Designing a minibinder against a bacterial SnoaL-like protein

The target is a bacterial protein containing a SnoaL-like domain. Its site combines a helical surface, rich in small and nonpolar side chains, with nearby loops and a strand that carry arginines.

Target sequence: MALTEQKFKTWLSAYGRAWEARDGTAFAKLFADNALYYWTPFAEPKKGPAEIAAAFLAASNGQREIDFGARVLYVQAQLGAAHWSCAFTRARTGRRVHLDGVLVVQFDDGGKALSLREWWHTDER

Starting binder, 66 residues: SKEERKRSYRAILAAYERQLDEVDAGEAKAKKAGKLTPAAKRQFDRATQEIAEAMGPVSYLLQLLN

Predicted starting complex, target first:
Amino acid sequence: MALTEQKFKTWLSAYGRAWEARDGTAFAKLFADNALYYWTPFAEPKKGPAEIAAAFLAASNGQREIDFGARVLYVQAQLGAAHWSCAFTRARTGRRVHLDGVLVVQFDDGGKALSLREWWHTDER
Amino acid sequence: SKEERKRSYRAILAAYERQLDEVDAGEAKAKKAGKLTPAAKRQFDRATQEIAEAMGPVSYLLQLLN
């Protein structure tokens, strides 16, 4: 079935809640078994839900007061694009970090991400 | 057992957290001494990143047991 804007918003909300809760199990469930997550355009993607969740937790373990937001930019066929932002406090330094980026997701028929590519910038105060 | 594995994973994570505390203390000492050069900062950041990456899989395994 084709992706709808509402289905993509629901997926983005689950993505944000998992990040805000630092919940690797919930994060893993967003991805297909053969998913590819391109954390950065410069490195090999993370492959499959377990590797994706481990990388997510490696990044999020030190984050607190996490505030995620996203806005749908585009939905066509099985592809969705969104502008997203995330703010958090680094637990070890108390510094506030702001991420601002774009993500593009290709979905399978079951509503799981088959590929996720993201581009983002960091501002740390 | 499941409970033994949980205790082991928590102990491993606690050991990594102590290593992060050591990296933080080293960075703070360098900063106070006026020796936190860009190169030193990159070294501390790399150490922090490597520890965090090692913790990720263990954190996930612990969450799966809950």
């Amino acid at each position: 079935m084709a992706l709808t804007e509402q289905k993509f918003k629901t997926w983005l909300s689950a993505y944000g809640r998992a990040w805000e809760a630092r919940d690797g199990t919930a994060f893993a469930k967003l991805f297909a078994d053969n998913a590819l997550y391109y954390w950065t355009p410069f490195a090999e993607p993370k492959k499959g839900p377990a590797e994706i969740a481990a990388a997510f937790l490696a990044a999020s373990n030190g984050q607190r007061e996490i505030d995620f937001g996203a806005r749908v930019l585009y939905v066509q066929a099985q592809l969705g694009a969104a502008h997203w932002s995330c703010a958090f406090t680094r637990a070890r330094t108390g510094r506030r970090v702001h991420l601002d980026g774009v993500l593009v997701v290709q979905f399978d028929d079951g509503g799981k991400a088959l590929s996720l590519r993201e581009w983002w910038h960091t501002d740390e105060r | 057992s499941k409970e033994e594995r949980k205790r082991s994973y928590r102990a491993i994570l606690a050991a990594y957290e102590r290593q992060l505390d050591e990296v933080d203390a080293g960075e703070a000492k360098a900063k106070k001494a006026g020796k936190l050069t860009p190169a030193a900062k990159r070294q501390f950041d790399r150490a922090t990143q490597e520890i965090a990456e090692a913790m990720g899989p263990v954190s996930y395994l612990l969450q799966l047991l809950n």

Helix 1 of the binder meets target R92 through L20 and D24. On helix 2, T48 also contacts that arginine, while P57, S59, Y60 and Q63 lie against the target's helical surface and adjoining loops.

Every structure and outcome here is a model's prediction, plausible but not measured. Each round edits the binder and compares the result with the reference, the best design so far. Residues belong to the binder unless marked as the target's.

1. What do A40V and A52D do to the starting design? Both lie on helix 2, where A40 has no steady target contact and A52 grazes target A58. Predicted affinity rises, and this design becomes the reference. V40 still makes no contact, but D52 packs against target N61 and hydrogen-bonds to it. A carboxylate is a good partner for an asparagine amide, so D52 is the likelier contributor, though neither edit is tested alone.

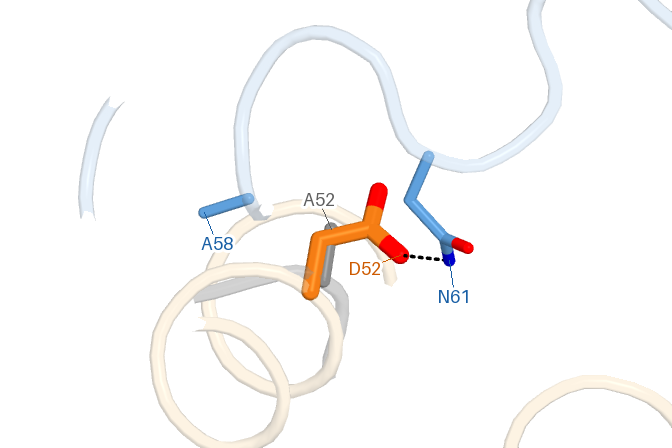
A52D beside target A58 and N61, with the old side chain in gray, the new one in orange and target residues in blue. Here and below, any dashes link polar atoms that lie close in one sampled model; only those that persist from model to model count as bonds in the text.

2. How does the binder respond to L20P, E22A and A54K? L20 packs on target R92 and hydrogen-bonds to it through the backbone, while E22 and A54 have no lasting contacts. The modelled interface deteriorates sharply, and no reliable pose emerges. Proline is the main suspect, since it lacks a backbone NH and could distort helix 1 where it meets the target.

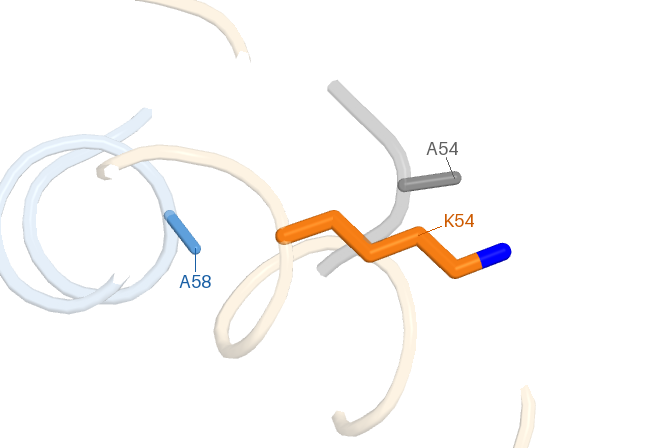
A54K overlaid on the earlier pose, with target A58.

3. What follows from D52S and Q63K? D52 bonds to target N61. Q63 packs on target L57 and hydrogen-bonds to the backbone of target R22, G24 and T25. This variant is expected to be a far weaker binder, and its placement is uncertain. Serine may be too short to reach its partner, and lysine cannot both donate and accept hydrogen bonds as glutamine does.

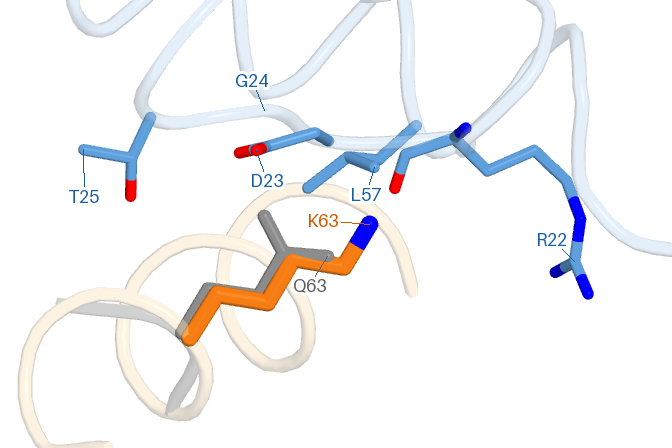
Q63K overlaid on the earlier pose, with target R22, D23, G24, T25 and L57.

4. What about S8T, A15K and D52N? S8 and A15, on helix 1, do not engage the target, whereas D52 contacts target N61. The edits are predicted to weaken binding. Yet N52 keeps both the hydrogen bond and the packing, and T8 and K15 touch nothing, so the contacts offer no explanation. Losing negative charge against an arginine-bearing site is one possibility.

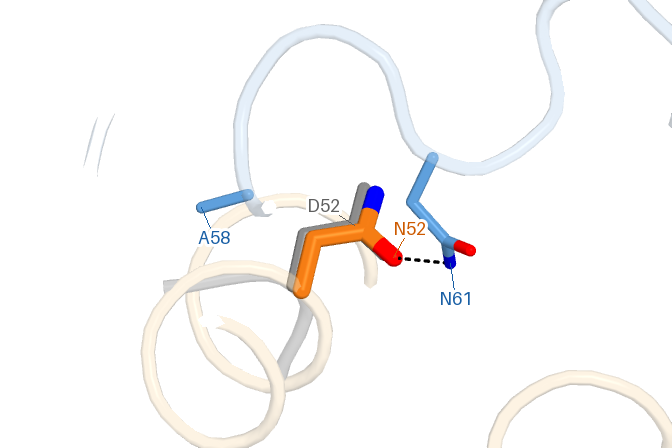
D52N with target A58 and N61.

5. How do E17D, D24A and K41R fare? E17 brushes target N61, D24 forms a salt bridge with target R92, and K41 has no steady partner. The modelled interface improves, and all three edits enter the reference. D17 and the unedited D21 now form salt bridges with target R92, while A24 packs against it. D52 gains packing on target A58, and R41 sits near the like-charged target R95. The gain probably reflects a better arrangement of acids around target R92.

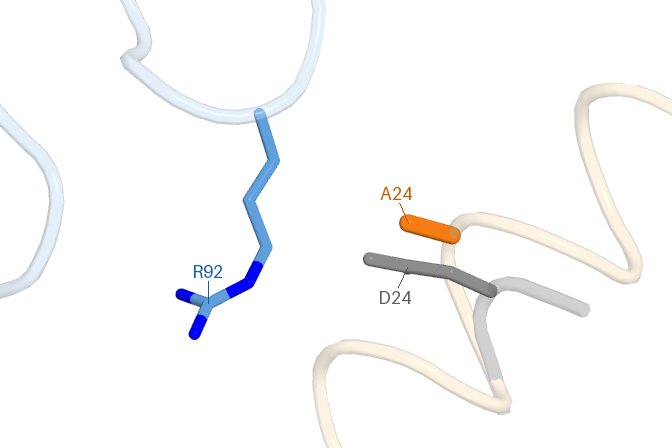
D24A with target R92.

6. Where do D21Q, R41E and G56Y lead? D21 pairs with target R92, R41 is near target R95, and G56, on helix 2, lightly touches target A54, L57 and A58. Predicted affinity falls steeply, with no dependable pose. Glycine lets helices approach closely, so a tyrosine here may push them apart. The removal of the charge on D21 could add to the loss.

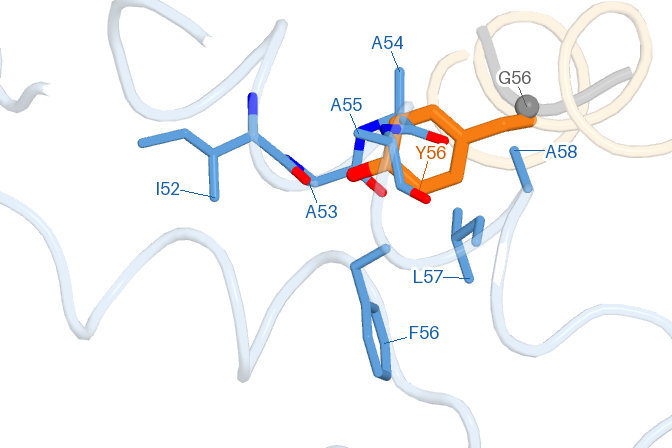
G56Y overlaid on the earlier pose, with target residues I52 through A58.

7. What happens with D21S, G56L and P57A? D21 bridges to target R92, G56 skims the target helix, and P57 packs on target A54. The design is predicted to bind much worse, and the model cannot place it with confidence. Leucine may crowd the tight space at position 56, although the other edits also alter contacting residues.

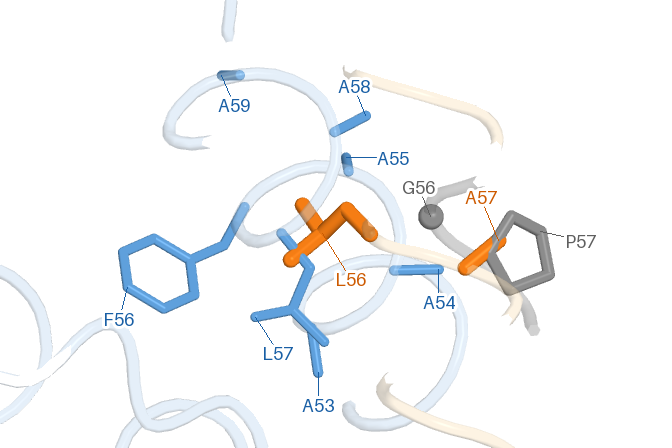
P57A and G56L overlaid on the earlier pose, with target residues A53 through A59.

8. What is the effect of R41T, E53Q and Y60K? R41 neighbors target R95, and E53 only grazes target A58. Y60 nestles among target G24, A28, A50, A53 and L57. The modelled interface deteriorates greatly, leaving no trustworthy pose. That largely nonpolar patch suits an aromatic ring, and a flexible, charged lysine is probably a poor substitute.

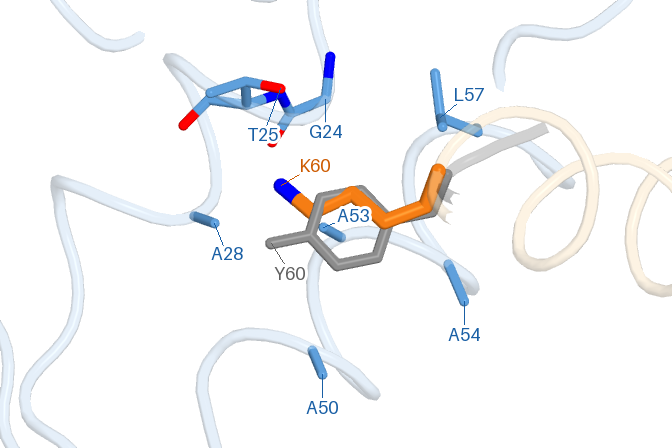
Y60K overlaid on the earlier pose, with target G24, T25, A28, A50, A53, A54 and L57.

9. How do D17W, R41D and G56Y compare with the reference? D17 pairs with target R92, R41 lies by target R95, and G56 faces the target helix. The edits are predicted to weaken binding severely, and the pose is unresolved. Tryptophan cannot form the salt bridge, and bulk at position 56 is again suspect. Any benefit from an acid near target R95 is impossible to judge.

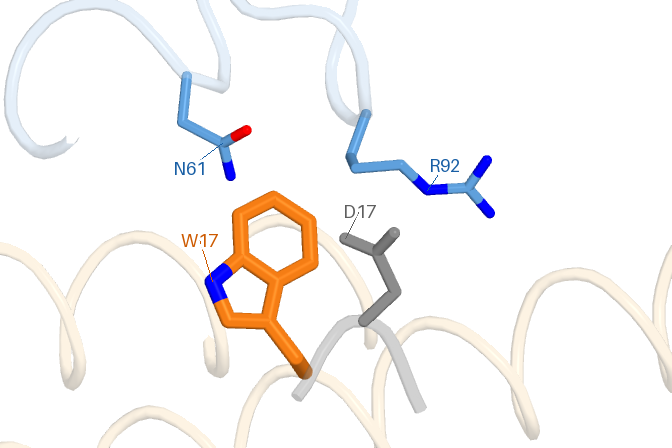
D17W with target N61 and R92.

10. What comes of D21L, R41Y and Y60T? D21 and R41 sit by target R92 and R95 respectively, and Y60 covers the nonpolar patch. Predicted affinity falls a long way, with no convincing placement. Threonine is probably too small to cover the same surface, though its effect cannot be separated from the others.

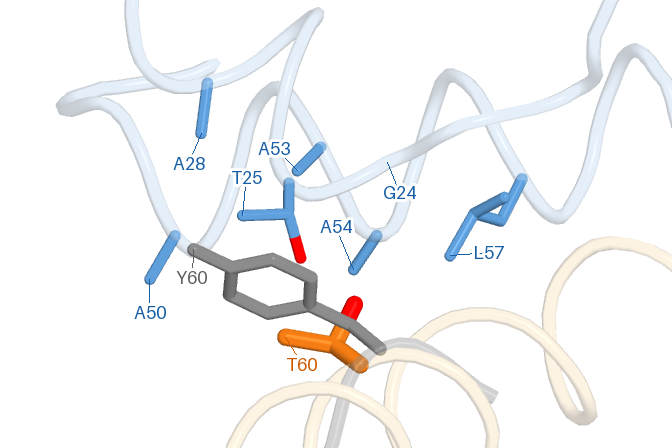
Y60T overlaid on the earlier pose, with target G24, T25, A28, A50, A53, A54 and L57.

11. What do K31N, R41A and Y60W change? K31, on helix 1, and R41 both put positive charge near target R95, while Y60 occupies the patch. The result is expected to be a much weaker binder. N31 and A41 make no steady contacts. W60 keeps the tyrosine's partners and adds target T25 and A54, but D52 loses its packing on target A58 and N61. The larger ring may shift helix 2, a reminder that touching more residues need not mean fitting better.

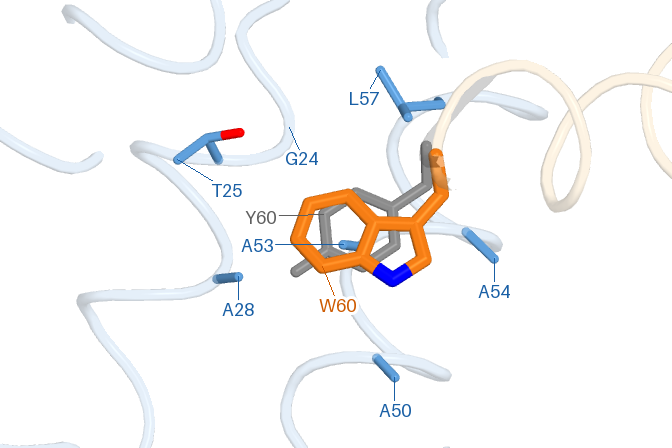
Y60W with target G24, T25, A28, A50, A53, A54 and L57.

12. How does the binder take D21I, A24G and Q63G? D21 and A24 contact target R92, and Q63 bonds to the target backbone at R22, G24 and T25. The design is predicted to bind far worse. I21 has no partner, G24 hardly reaches target R92, and G63 merely brushes target T25. Target R92 leaves D17 and L20 for E27, D45 and T48. Since that arginine finds new partners, the unreplaced hydrogen bonds of Q63 seem the likelier cause, perhaps along with helices loosened by glycine.

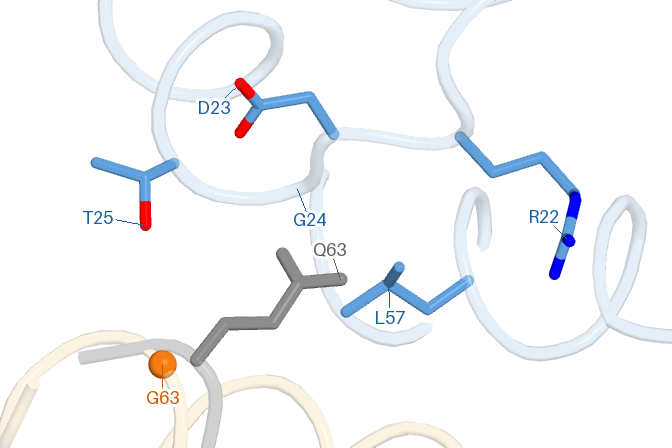
Q63G with target R22, D23, G24, T25 and L57.

13. What results from S8L, A15K and A54K? S8 and A15 on helix 1 and A54 on helix 2 all lack steady target contacts. Predicted affinity rises, and the reference takes on all three edits. The new side chains do not engage the target either, so contacts leave the gain unexplained. Leucine favors a helix more than serine does, which might steady the fold. A15K and A54K appeared in rounds 4 and 2, so those losses probably owe more to their companion edits.

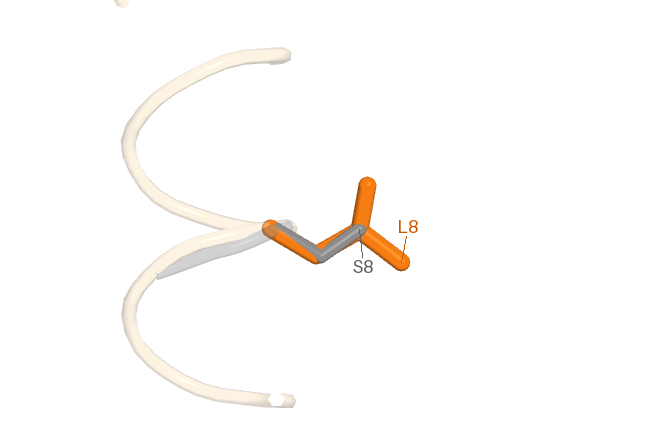
S8L, with no target residue near enough to be drawn.

14. What about D21E, G56L and Q63H? D21 pairs with target R92, G56 lies close to the target helix, and Q63 bonds to the target backbone. The modelled interface deteriorates drastically, and no pose is credible. Glutamate preserves the charge, so suspicion falls more on crowding by leucine and on a histidine ring that may not reproduce glutamine's hydrogen bonds.

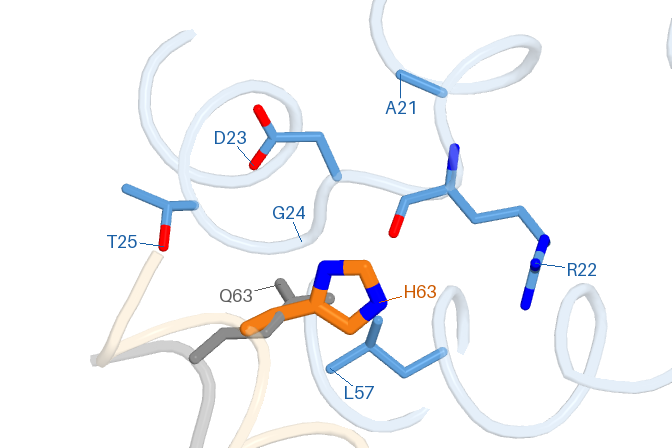
Q63H with target A21, R22, D23, G24, T25 and L57.

15. Where do D21Y, R41Y and D45H leave the design? D21 bridges to target R92. On helix 2, R41 now packs on target R95, and D45 forms a salt bridge with it. Predicted affinity is essentially unchanged, and the reference stays. Y21 has no steady contact, Y41 hydrogen-bonds to target R90 and E124, and H45 to target R92. That arginine exchanges D17, L20 and A24 for a salt bridge with E27 and a hydrogen bond and packing with T48. The new contacts apparently offset the old, so D21 is not indispensable.

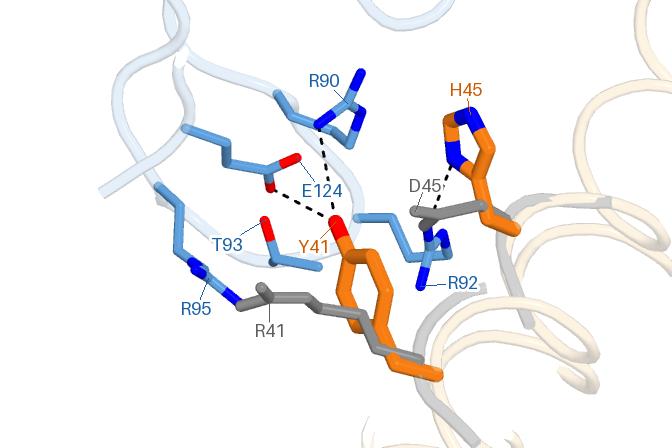
R41Y and D45H with target R90, R92, T93, R95 and E124.

16. What follows from D17E, E27K and D52N? On helix 1, D17 and E27 pair with target R92 and R95 respectively, while D52 contacts target A58 and N61. Predicted affinity falls heavily, and the model finds no secure placement. E27K may turn attraction into repulsion, and D52N removes more negative charge.

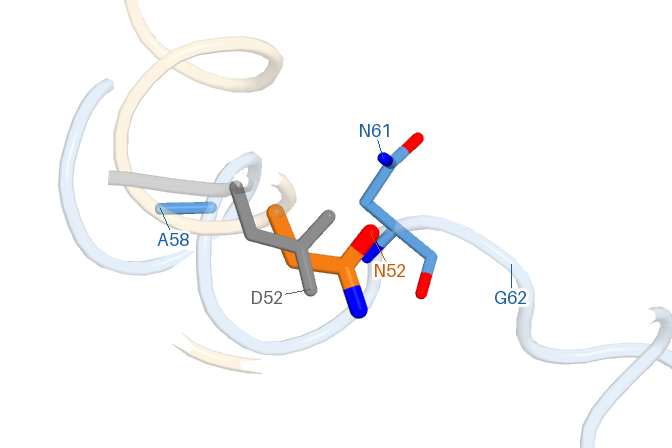
D52N overlaid on the earlier pose, with target A58, N61 and G62.

17. How do D17E and D45K fare together? D17 forms a salt bridge with target R92, and D45 with target R95. The pair is predicted to weaken binding greatly. E17 keeps its salt bridge, but K45 has no steady partner, A24 loses its packing on target R92, and R41 no longer puts its charge close to target R95. Charge reversal at position 45 is the likelier cause, since histidine was accommodated there in round 15.

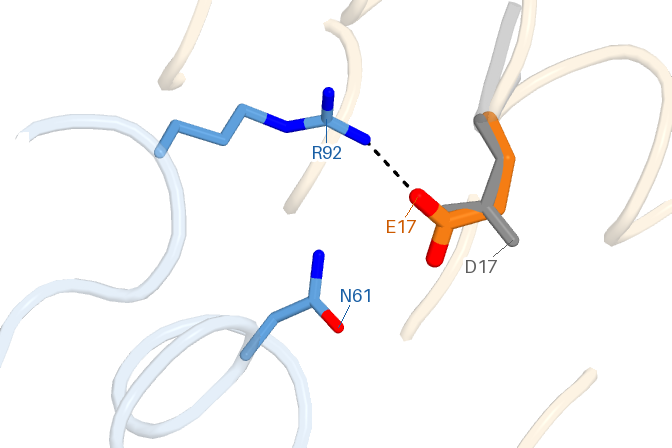
D17E with target N61 and R92.

18. What happens with E27L, D52I and Y60H? E27 pairs with target R95, D52 bonds to target N61, and Y60 rests on the nonpolar patch. This design is expected to be a far weaker binder, with no well-defined pose. Leucine and isoleucine cannot make the acids' polar contacts, and histidine is smaller and more polar than tyrosine. Any of these changes could contribute.

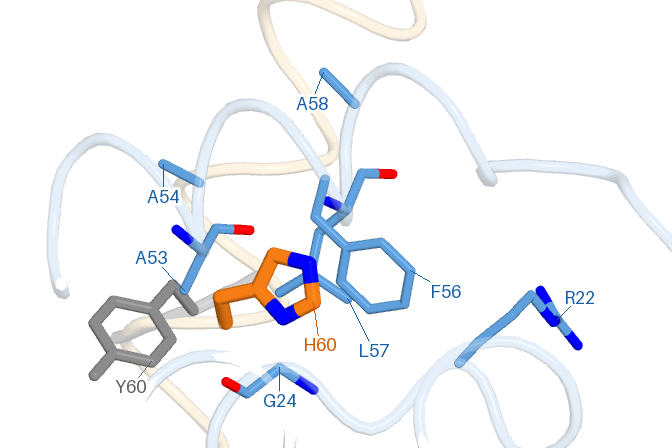
Y60H overlaid on the earlier pose, with target R22, G24, A53, A54, F56, L57 and A58.

19. What is the effect of E27K and Q63E? E27 bridges to target R95, and Q63 bonds to the backbone of target R22, G24 and T25. The variant is predicted to bind much worse, and its position is unsettled. Lysine probably repels the arginine. Glutamate has glutamine's shape but cannot donate a hydrogen bond to a backbone carbonyl.

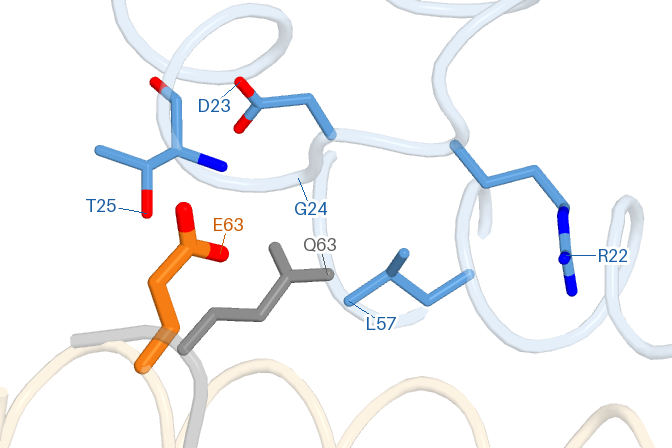
Q63E overlaid on the earlier pose, with target R22, D23, G24, T25 and L57.

The best design overall comes from round 13 and carries S8L, A15K, E17D, D24A, A40V, K41R, A52D and A54K. It is predicted to bind far better than the start, with a confidently modelled interface.

Final sequence: SKEERKRLYRAILAKYDRQLDEVAAGEAKAKKAGKLTPAVRRQFDRATQEIDEKMGPVSYLLQLLN

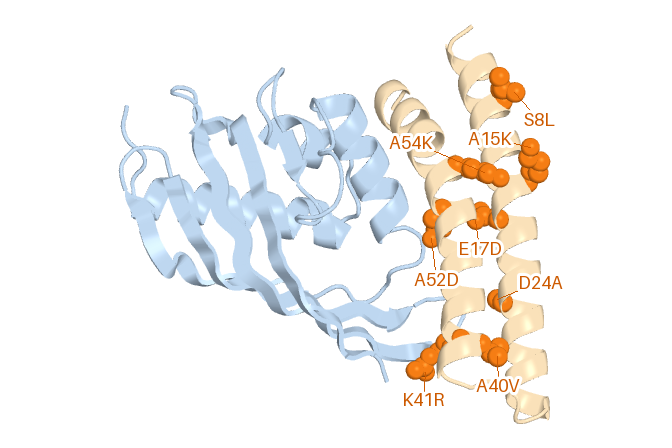
The final complex, with the target in pale blue, the binder in pale orange and side chains that differ from the start as orange spheres.

What does this target want from a binder? Because edits always come in groups, single-position preferences are inferences. On helix 2, the predictions favor a close fit: glycine at 56, with P57 and S59 resting on the target helix, tyrosine at 60 for the nonpolar patch, and glutamine at 63 for the target backbone at R22, G24 and T25. At 52 they favor aspartate, facing target N61.

Around the arginines, the predictions favor acids: D17 and D21 for target R92, with L20 and A24 providing packing, and E27 and D45 for target R95. This region appears more adaptable, as one alternative network involving positions 21, 41 and 45 does about as well. The predictions argue against lysine at 27 or 45, proline at 20, bulk at 56, and every replacement tried for D52, Y60 and Q63.